The target was the saposin B-type domain of procardosin-B from Cynara cardunculus.

Target sequence: VLNQQCKTLVGQYGKNMIQMLTSEVQPDKICSHMKLCTFDGAHDVRSMIESVVDKNNDKSSGGEICTFCEMALVRMQNEIKRNETEDNIINHVNEVCDQLPTS

Starting antibody Fv, with the heavy and light chains each numbered sequentially: VH: QVQLVQSGAEVKKPGSSVKVSCKASGYNFIVYLISWVRQAPGQGLEYLGIIQLLQDRTNYNEKFKGRVTITADKSTSTAYMELSSLRSEDTAVYYCARQPLIDTPSEDSRYVWGQGTMVTVSS VL: DVVMTQSPLSLPVTLGQPASISCRSSQSVDDGYGFNYLYWFQQRPGQSPRRLIYEASNRDSGVPDRFSGSGSGTDFTLKISRVEAEDVGVYYCMQDLQFPYTFGQGTKLEIK

Folding the sequences together gives this model.
């Protein structure tokens, strides 16, 4: 399930994410901006600040993909720096999606 | 040719329920949000709730105190909003709208509205 | 809830002249990364709303460049550089930083 949701998001939004990265929007900004990750009002710059307590704690249905989001965008960013083509970047991130649970 | 087509106007009595449908076409239904917004005659816009279709997550405006239920049928690309325990002040045009998960300059990121459904609640 | 306050509520404008609409939020709609979760919608008479501006200053696809948005934090402005007859309608600001998402009261633009 998560791997398929990942691939679906990359298919729909991947090129737009690459454009934002090319315009120097940082990966953490892109991920915190997505309605997928902030749906429950977690626009807080960081639950990345370690002081987040258990009340917001659950790996809600969006949480695992959001944790993965920044890693995927850093991967895209690094491939842009290496002059990879847009299509190759999308393919490589889809392969990373395959590492997520299928059920 | 992105399109949201809503069900027709309804006249309802106080205390009953109404269910408005919103059929999407021309885009990948599950990678967007569907919002429900209403507009009472001569008044402004008010959010009822929102559904994130990829993971079936909903959020509701607490003003309606559990009277609103938003669902979707992915096989027909149709979203639904049901409002129960209707009152005369619920008389309004009800809109569905497509929201992207992330805003970009692309036409695929456009906010698209249905045509609206007039719901009249009268005794 | 974040309260969105528009001014003016009624805006008669001479055709071809500029128009300016203000929107103030009761708390910042900035997410700490510089994104302003502020949007402008236009509703022409008898029609569904249409989004014009996203994230305070970006025009949606197909929106004429005579429309521009500016501002940050709590104070935002929509400007129309030269009002055309088709611009008649009600303009709403909206925030979507914090649910429930909320709209301003609306500004009715009319040609005088």
């Amino acid at each position: 399930v998560l791997n398929q949701q990942c691939k679906t998001l990359v298919g729909q939004y991947g090129k737009n994410m690459i454009q934002m990265l090319t315009s120097e929007v940082q990966p953490d900004k892109i991920c915190s901006h997505m309605k997928l990750c902030t749906f429950d009002g977690a626009h807080d710059v960081r639950s990345m600040i370690e002081s987040v307590v258990d009340k917001n704690n659950d790996k809600s249905s969006g949480g695992e993909i959001c944790t993965f989001c920044e890693m995927a965008l850093v991967r895209m960013q690094n491939e842009i720096k290496r002059n990879e083509t847009e299509d190759n970047i999308i393919n490589h991130v889809n392969e990373v999606c395959d590492q997520l649970p299928t059920s | 040719q992105v399109q949201l087509v809503q069900s027709g106007a309804e006249v309802k009595k106080p205390g009953s329920s109404v269910k408005v449908s919103c059929k999407a076409s021309g885009y990948n239904f599950i990678v967007y949000l569907i919002s429900w917004v209403r507009q009472a005659p001569g008044q402004g816009l008010e959010y009822l709730g929102i559904i994130q279709l990829l993971q079936d997550r909903t959020n509701y405006n607490e003003k309606f105190k559990g009277r609103v239920t938003i669902t979707a049928d992915k096989s027909t690309s149709t979203a639904y909003m049901e409002l129960s325990s209707l009152r005369s002040e619920d008389t309004a045009v009800y809109y569905c709208a497509r929201q992207p998960l992330i805003d970009t300059p692309s036409e695929d990121s456009r906010y698209v509205w249905g045509q609206g459904t007039m719901v009249t609640v009268s005794s | 809830d974040v309260v969105m306050t528009q001014s003016p509520l009624s805006l008669p404008v001479t055709l071809g002249q500029p128009a300016s609409i203000s929107c103030r939020s009761s708390q910042s709609v900035d997410d700490g990364y510089g994104f302003n979760y502020l949007y402008w919608f236009q509703q022409r008479p008898g029609q569904s709303p249409r989004r014009l501006i996203y994230e305070a200053s970006n025009r949606d696809s197909g929106v004429p460049d005579r429309f521009s948005g500016s501002g940050s934090g709590t104070d935002f402005t929509l400007k129309i550089s030269r009002v055309e007859a088709e611009d008649v309608g009600v303009y709403y600001c909206m925030q979507d930083l914090q649910f429930p998402y909320t709209f301003g009261q609306g500004t009715k633009l009319e040609i005088k």

All structures and binding outcomes described here were predicted, and none came from experiment.

The first variant carried light F99H, at a CDR-L3 position where phenylalanine had no stable contact with the target. The swap was predicted to improve binding, and this variant became the template for further changes. The histidine hydrogen-bonded to the backbone of target Phe39 and lay against Asp40, suggesting that a polar ring suited this loop better than a nonpolar one.

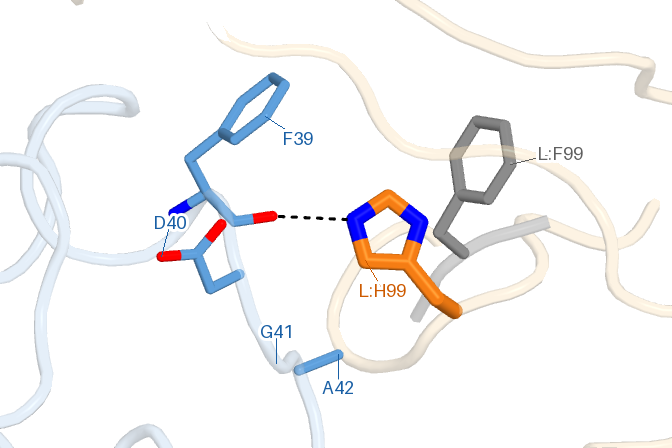
Light F99H beside target Phe39 and Asp40, with the old side chain in gray, the new one in orange and target residues in blue. Each close-up shows one of several predicted models, with close polar atoms joined by dashes; only those that persist from model to model count as bonds in the text.

Heavy Y32F+L33F+Q55D+S109N altered all three heavy loops. Heavy Tyr32 had hydrogen-bonded to target Gln12, heavy Leu33 had touched target Lys35 and Phe39, heavy Gln55 had met target Gln5 and Leu36, and heavy Ser109 had grazed target Asn16. The variant came out slightly ahead in the prediction and became the template. Heavy Phe32 rested against target Gln12, which now hydrogen-bonded to heavy Asn109 and Asn28. Losses, including a salt bridge from heavy Arg57 to target Asp40, may have offset part of that gain.

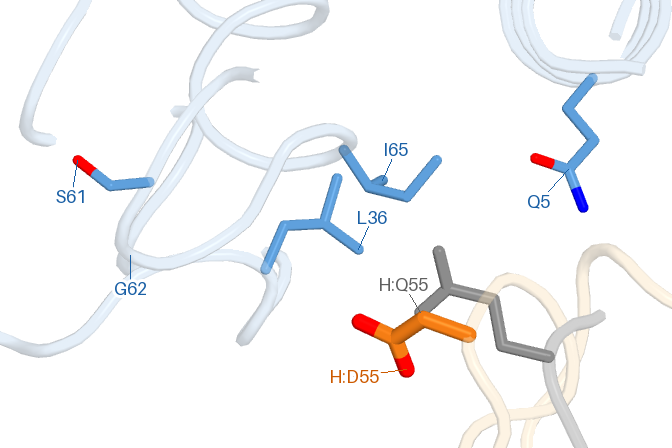
Heavy Q55D with target Gln5, Leu36 and Ile65.

Heavy L101Y+I102S was combined with light F35H+L97W. The two heavy residues had covered target Tyr13, Asn16, Met20, Met34 and Leu36. Light Phe35 had touched target Met20, Val25 and His33, while light Leu97 had no lasting partner. Computed binding went down. Light Trp97 reached target His43, but heavy Ser102 and light His35 both lost target Met20, so poorer coverage of a hydrophobic patch was a plausible cause.

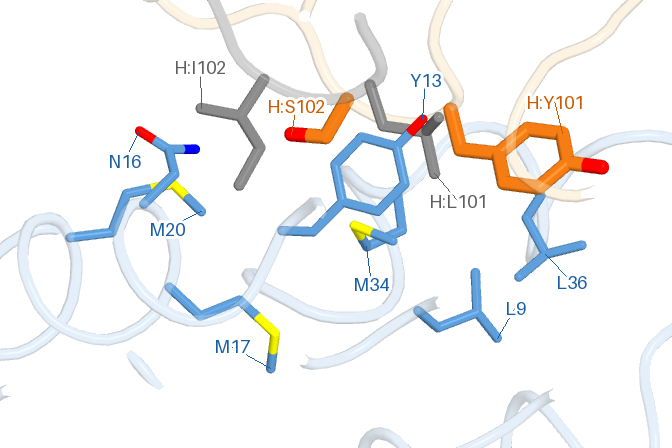
Heavy L101Y+I102S with target Tyr13, Met20, Met34 and Leu36.

Heavy R57Y+N109S replaced an arginine hydrogen-bonded to the backbone of target Leu36 and an asparagine hydrogen-bonded to target Gln12. This variant was inferior by the score. Both bonds disappeared, and a new one from heavy Tyr57 to target Arg46 apparently did not compensate.

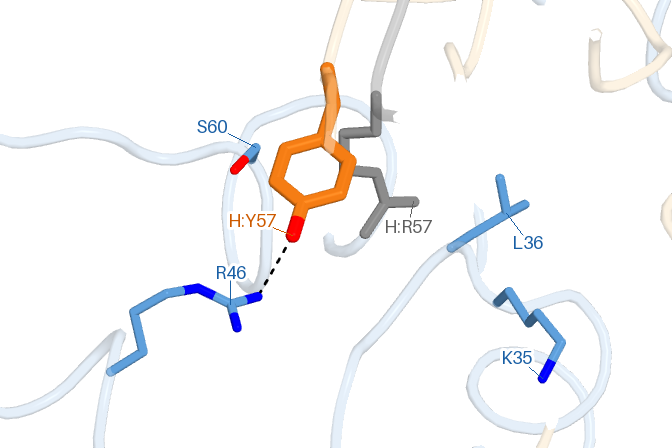
Heavy R57Y with target Leu36, Arg46 and Ser60.

Heavy I102L was paired with light N36T. The isoleucine had contacted target Tyr13, Asn16, Met20 and Met34, whereas the asparagine had no persistent contact. Computed binding went up, and both swaps entered the template. Heavy Leu102 kept target Tyr13, Met20 and Met34, and light Thr36 remained unengaged. Leucine, which branches farther from the backbone, may have fitted this patch better, although an indirect effect of the light swap could not be excluded.

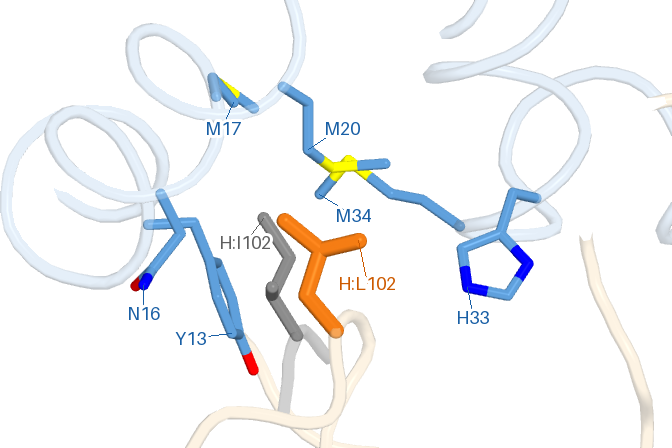
Heavy I102L with target Tyr13, Met20 and Met34.

In heavy T58I+S106D, the original threonine had only brushed target Phe39 and the serine had no regular partner. The prediction was essentially unchanged, and the template was retained. The new side chains were just as peripheral, which probably explained the lack of effect.

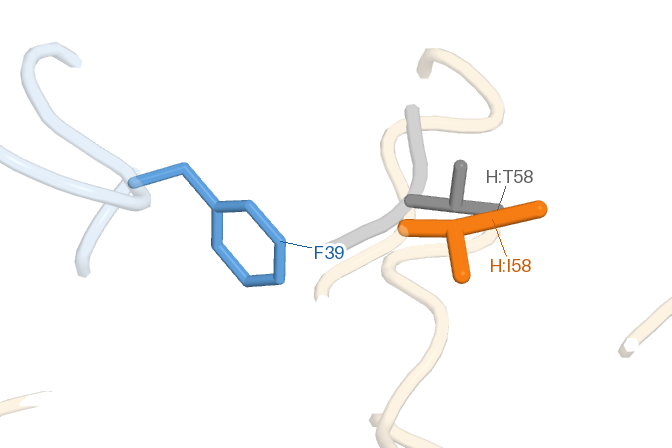
Heavy T58I beside target Phe39.

Heavy P100V exchanged a CDR-H3 proline that made only marginal contact with target Tyr13. Computed binding fell sharply. Valine made equally little contact, but the antibody shifted on the target, with heavy Gln52 leaving target Phe39 and heavy Leu54 losing its backbone bond to target Gln5. The rigid proline had probably held the loop in shape.

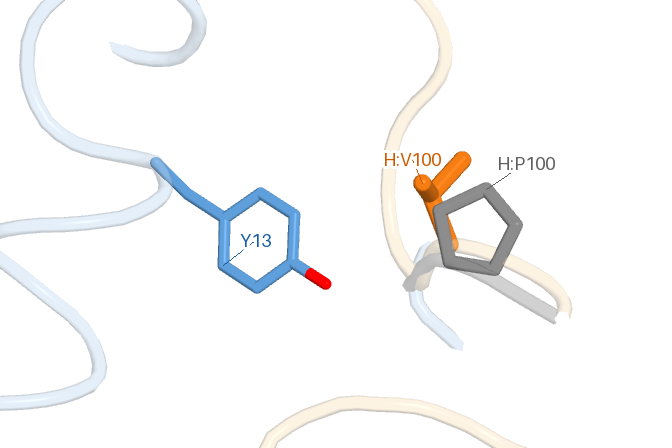
Heavy P100V beside target Tyr13.

Heavy Q52F+R57K+T58I was tested with light Y33F. Heavy Gln52 and Arg57 had rested on target Phe39, which heavy Thr58 grazed, and light Tyr33 had touched target Lys29. The variant came out behind in the prediction. The binding geometry changed, all three heavy positions lost target Phe39, and the lysine lacked the arginine's bond to target Leu36. Disruption around this target loop was the likely cost.

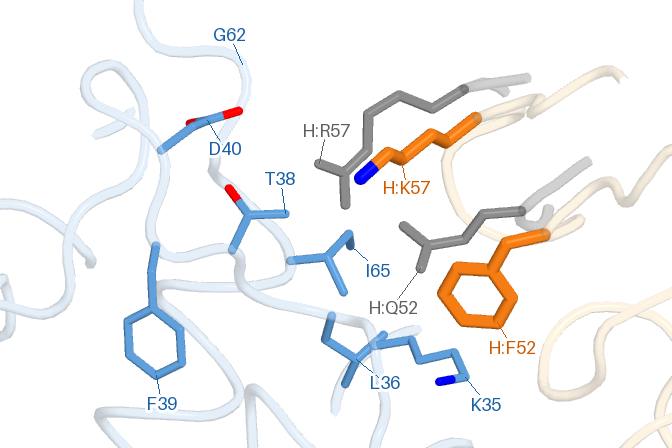
Heavy Q52F+R57K with target Leu36, Thr38 and Phe39.

Heavy V31S+T104S was joined by light H99T+Y101G. Heavy Val31 had sat against target Thr8, Leu9, Gln12 and Tyr13, and heavy Thr104 against target Asn16. In this template, light His99 only skimmed target Phe39 and His43, and light Tyr101 skimmed target Lys35. The variant was about level by the score and was not adopted. Heavy Ser31 covered less surface but hydrogen-bonded to target Gln12, and light Thr99 bonded to target Lys35, so polar gains may have balanced lost packing.

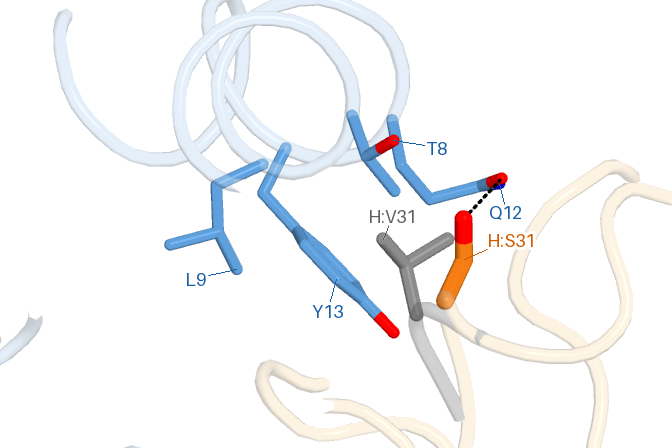
Heavy V31S with target Thr8, Leu9, Gln12 and Tyr13.

Heavy S106D was then tested alone, replacing a serine without a stable target contact. Computed binding stayed about the same, and the template stood. The aspartate also found no partner, consistent with a position outside the interface.

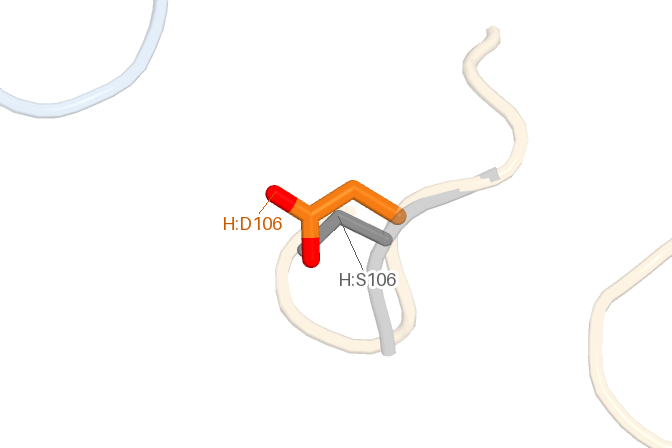
Heavy S106D, with no target residue near enough to be drawn.

Heavy V31A+Q52W+L102R was combined with light Y33W. Heavy Val31 had lain along the target helix from Thr8 to Tyr13, heavy Gln52 on target Phe39, heavy Leu102 on target Tyr13, Met20 and Met34, and light Tyr33 on target Lys29. The set was predicted to impair binding severely. The antibody moved, the alanine covered less helix, heavy Trp52 met target Lys35 in place of Phe39, and the arginine lost target Met34. Placing a charge on a hydrophobic patch probably contributed, though no swap was isolated.

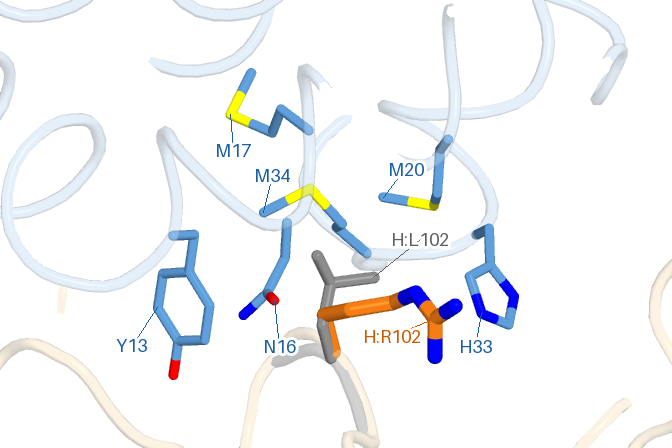
Heavy L102R with target Tyr13, Met20 and Met34.

Heavy L102W with light H99T replaced the same leucine and the histidine that skimmed target Phe39 and His43. The variant was inferior by the score. Yet the tryptophan added target Asn16, Ile30 and His33 to the leucine's contacts, and the threonine hydrogen-bonded to target Asp40. The bulky ring may have displaced its neighbors, since heavy Val31 and Asn109 lost their packing against target Tyr13.

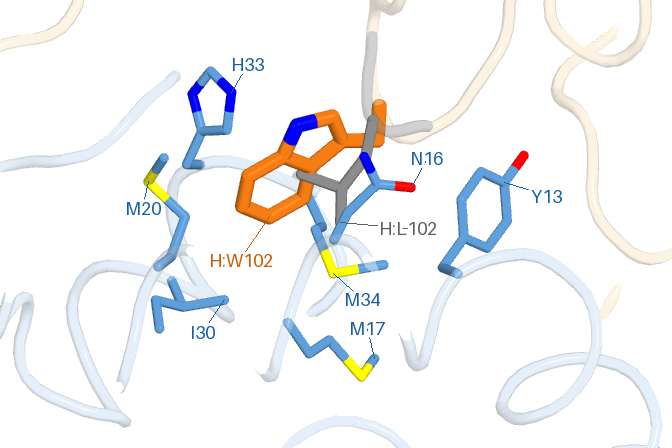
Heavy L102W with target Tyr13, Met20, Ile30, His33 and Met34.

Heavy F32H+L54F+R57Y+T104S changed residues that had touched, respectively, target Gln12, Gln5 and Ile65, Leu36 and Phe39, and Asn16. The variant came out far behind in the prediction. Heavy Tyr57 lay against target Glu50 and Gly62, and heavy Val31 lost packing on target Leu9 and Tyr13 as the antibody repositioned. The new CDR-H2 rings may have driven this movement, but the four effects could not be separated.

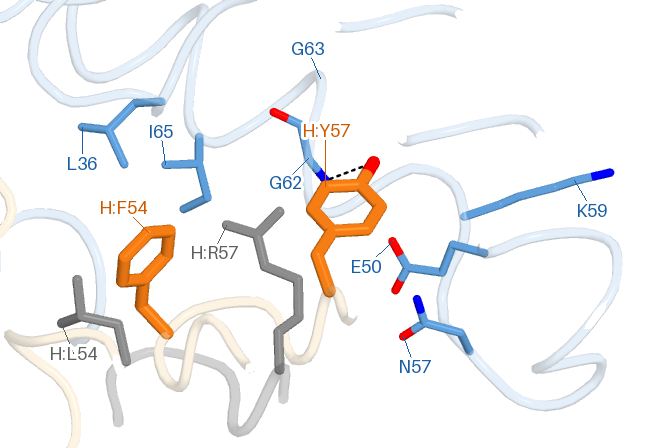
Heavy L54F+R57Y with target Leu36, Glu50, Gly62 and Ile65.

Heavy N109S was paired with light Y37S. The asparagine had engaged target Gln12 and Tyr13, and the tyrosine had both hydrogen-bonded to and leaned on target His33. Computed binding went down. Heavy Ser109 still bonded to target Gln12 but lost Tyr13, while light Ser37 lost target His33 entirely. Serine was probably too short to maintain these contacts.

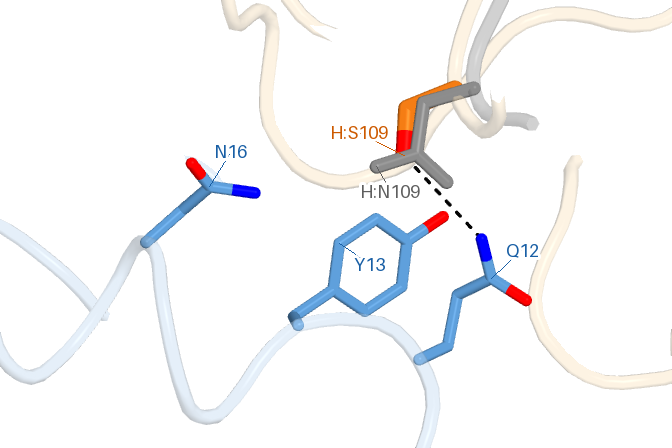
Heavy N109S with target Gln12, Tyr13 and Asn16.

Heavy V31F changed only the valine seated against target Thr8, Leu9, Gln12 and Tyr13. It was far inferior by the score. The backbone bond to target Tyr13 survived, but the ring lay toward target Gln5, Thr8 and Leu9, and heavy Leu54 lost its hold on target Gln5. The site appeared too tight for an aromatic side chain.

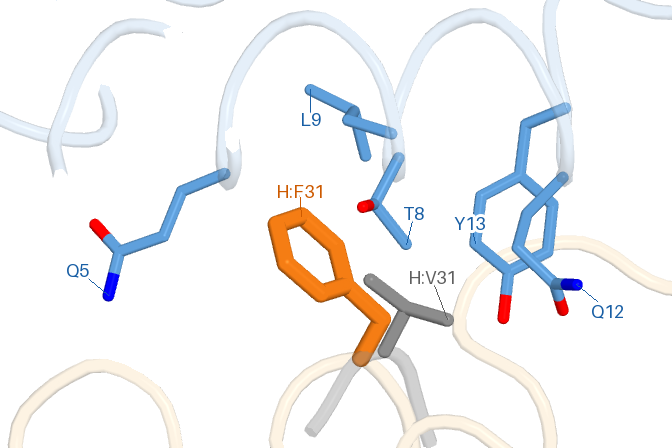
Heavy V31F with target Gln5, Thr8, Leu9, Gln12 and Tyr13.

Heavy R57K+N109S replaced the arginine on target Leu36 and Phe39 and the asparagine on target Gln12 and Tyr13. The pair was predicted to impair binding. Lysine still touched target Phe39 but made no bond to Leu36, and heavy Phe33, Ile50 and Gln52 all lost target Phe39. Positive charge alone seemed insufficient at heavy position 57, although the serine's loss of target Tyr13 may also have counted.

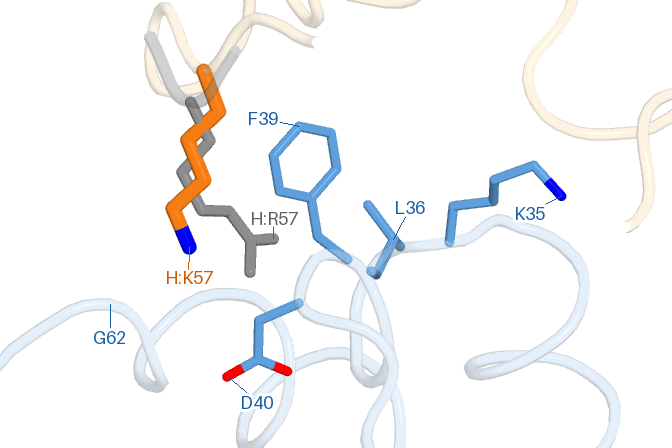
Heavy R57K with target Leu36, Phe39 and Asp40.

Heavy Q52N+D55N+R57K was tested with light Y33F. Heavy Gln52 and Arg57 had shared target Phe39, heavy Asp55 had touched target Ile65, and light Tyr33 had touched target Lys29. Computed binding dropped steeply. Heavy Lys57 formed a salt bridge with target Asp40, but hydrogen bonds to target Gln5, Lys35 and Leu36 were lost. These scattered losses may have added up, even though each swap was chemically conservative.

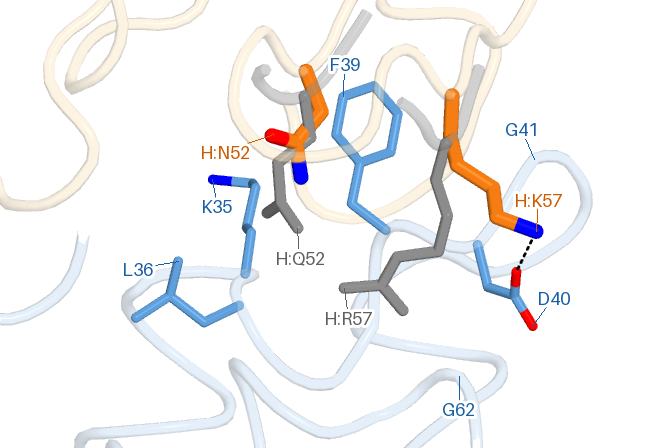
Heavy Q52N+R57K with target Lys35, Leu36, Phe39 and Asp40.

The best design overall carried heavy Y32F+L33F+Q55D+I102L+S109N and light N36T+F99H. It came out far ahead of the starting antibody in the prediction, and its interface was modelled with confidence.

Final sequence: VH: QVQLVQSGAEVKKPGSSVKVSCKASGYNFIVFFISWVRQAPGQGLEYLGIIQLLDDRTNYNEKFKGRVTITADKSTSTAYMELSSLRSEDTAVYYCARQPLLDTPSEDNRYVWGQGTMVTVSS VL: DVVMTQSPLSLPVTLGQPASISCRSSQSVDDGYGFTYLYWFQQRPGQSPRRLIYEASNRDSGVPDRFSGSGSGTDFTLKISRVEAEDVGVYYCMQDLQHPYTFGQGTKLEIK

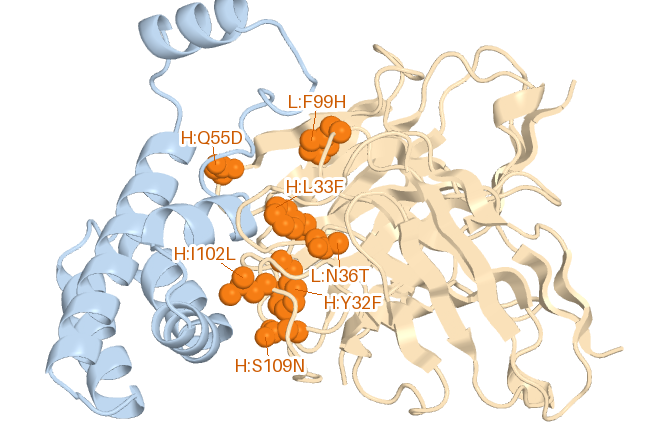
The final complex, with the target in pale blue, the antibody in pale orange and side chains that differ from the start as orange spheres.

The predictions favored compact side chains around target Tyr13. Heavy position 31 suited valine, tolerated serine in one combination and did poorly with phenylalanine. Leucines at heavy positions 101 and 102 covered the hydrophobic patch of target Tyr13, Met20 and Met34, whereas variants with serine, arginine or tryptophan at heavy 102 fell behind. Heavy Pro100 was strongly preferred to valine despite making almost no contact.

Around this core, the favored design offered hydrogen bonds from heavy Asn28 and Asn109 to target Gln12, from light Tyr37 and Glu55 to target His33, and from the heavy Leu54 backbone to target Gln5. Light Phe35 added nonpolar cover over target Met20 and Val25, and histidine was preferred to phenylalanine at light position 99. Heavy Phe33, Ile50, Gln52 and Arg57 gathered around target Phe39. Every variant that replaced heavy Gln52, Arg57 or Asn109 fell behind, although each carried other swaps too. On the whole, the predictions favored preserving this arrangement over adding bulky rings or new contacts that disturbed it.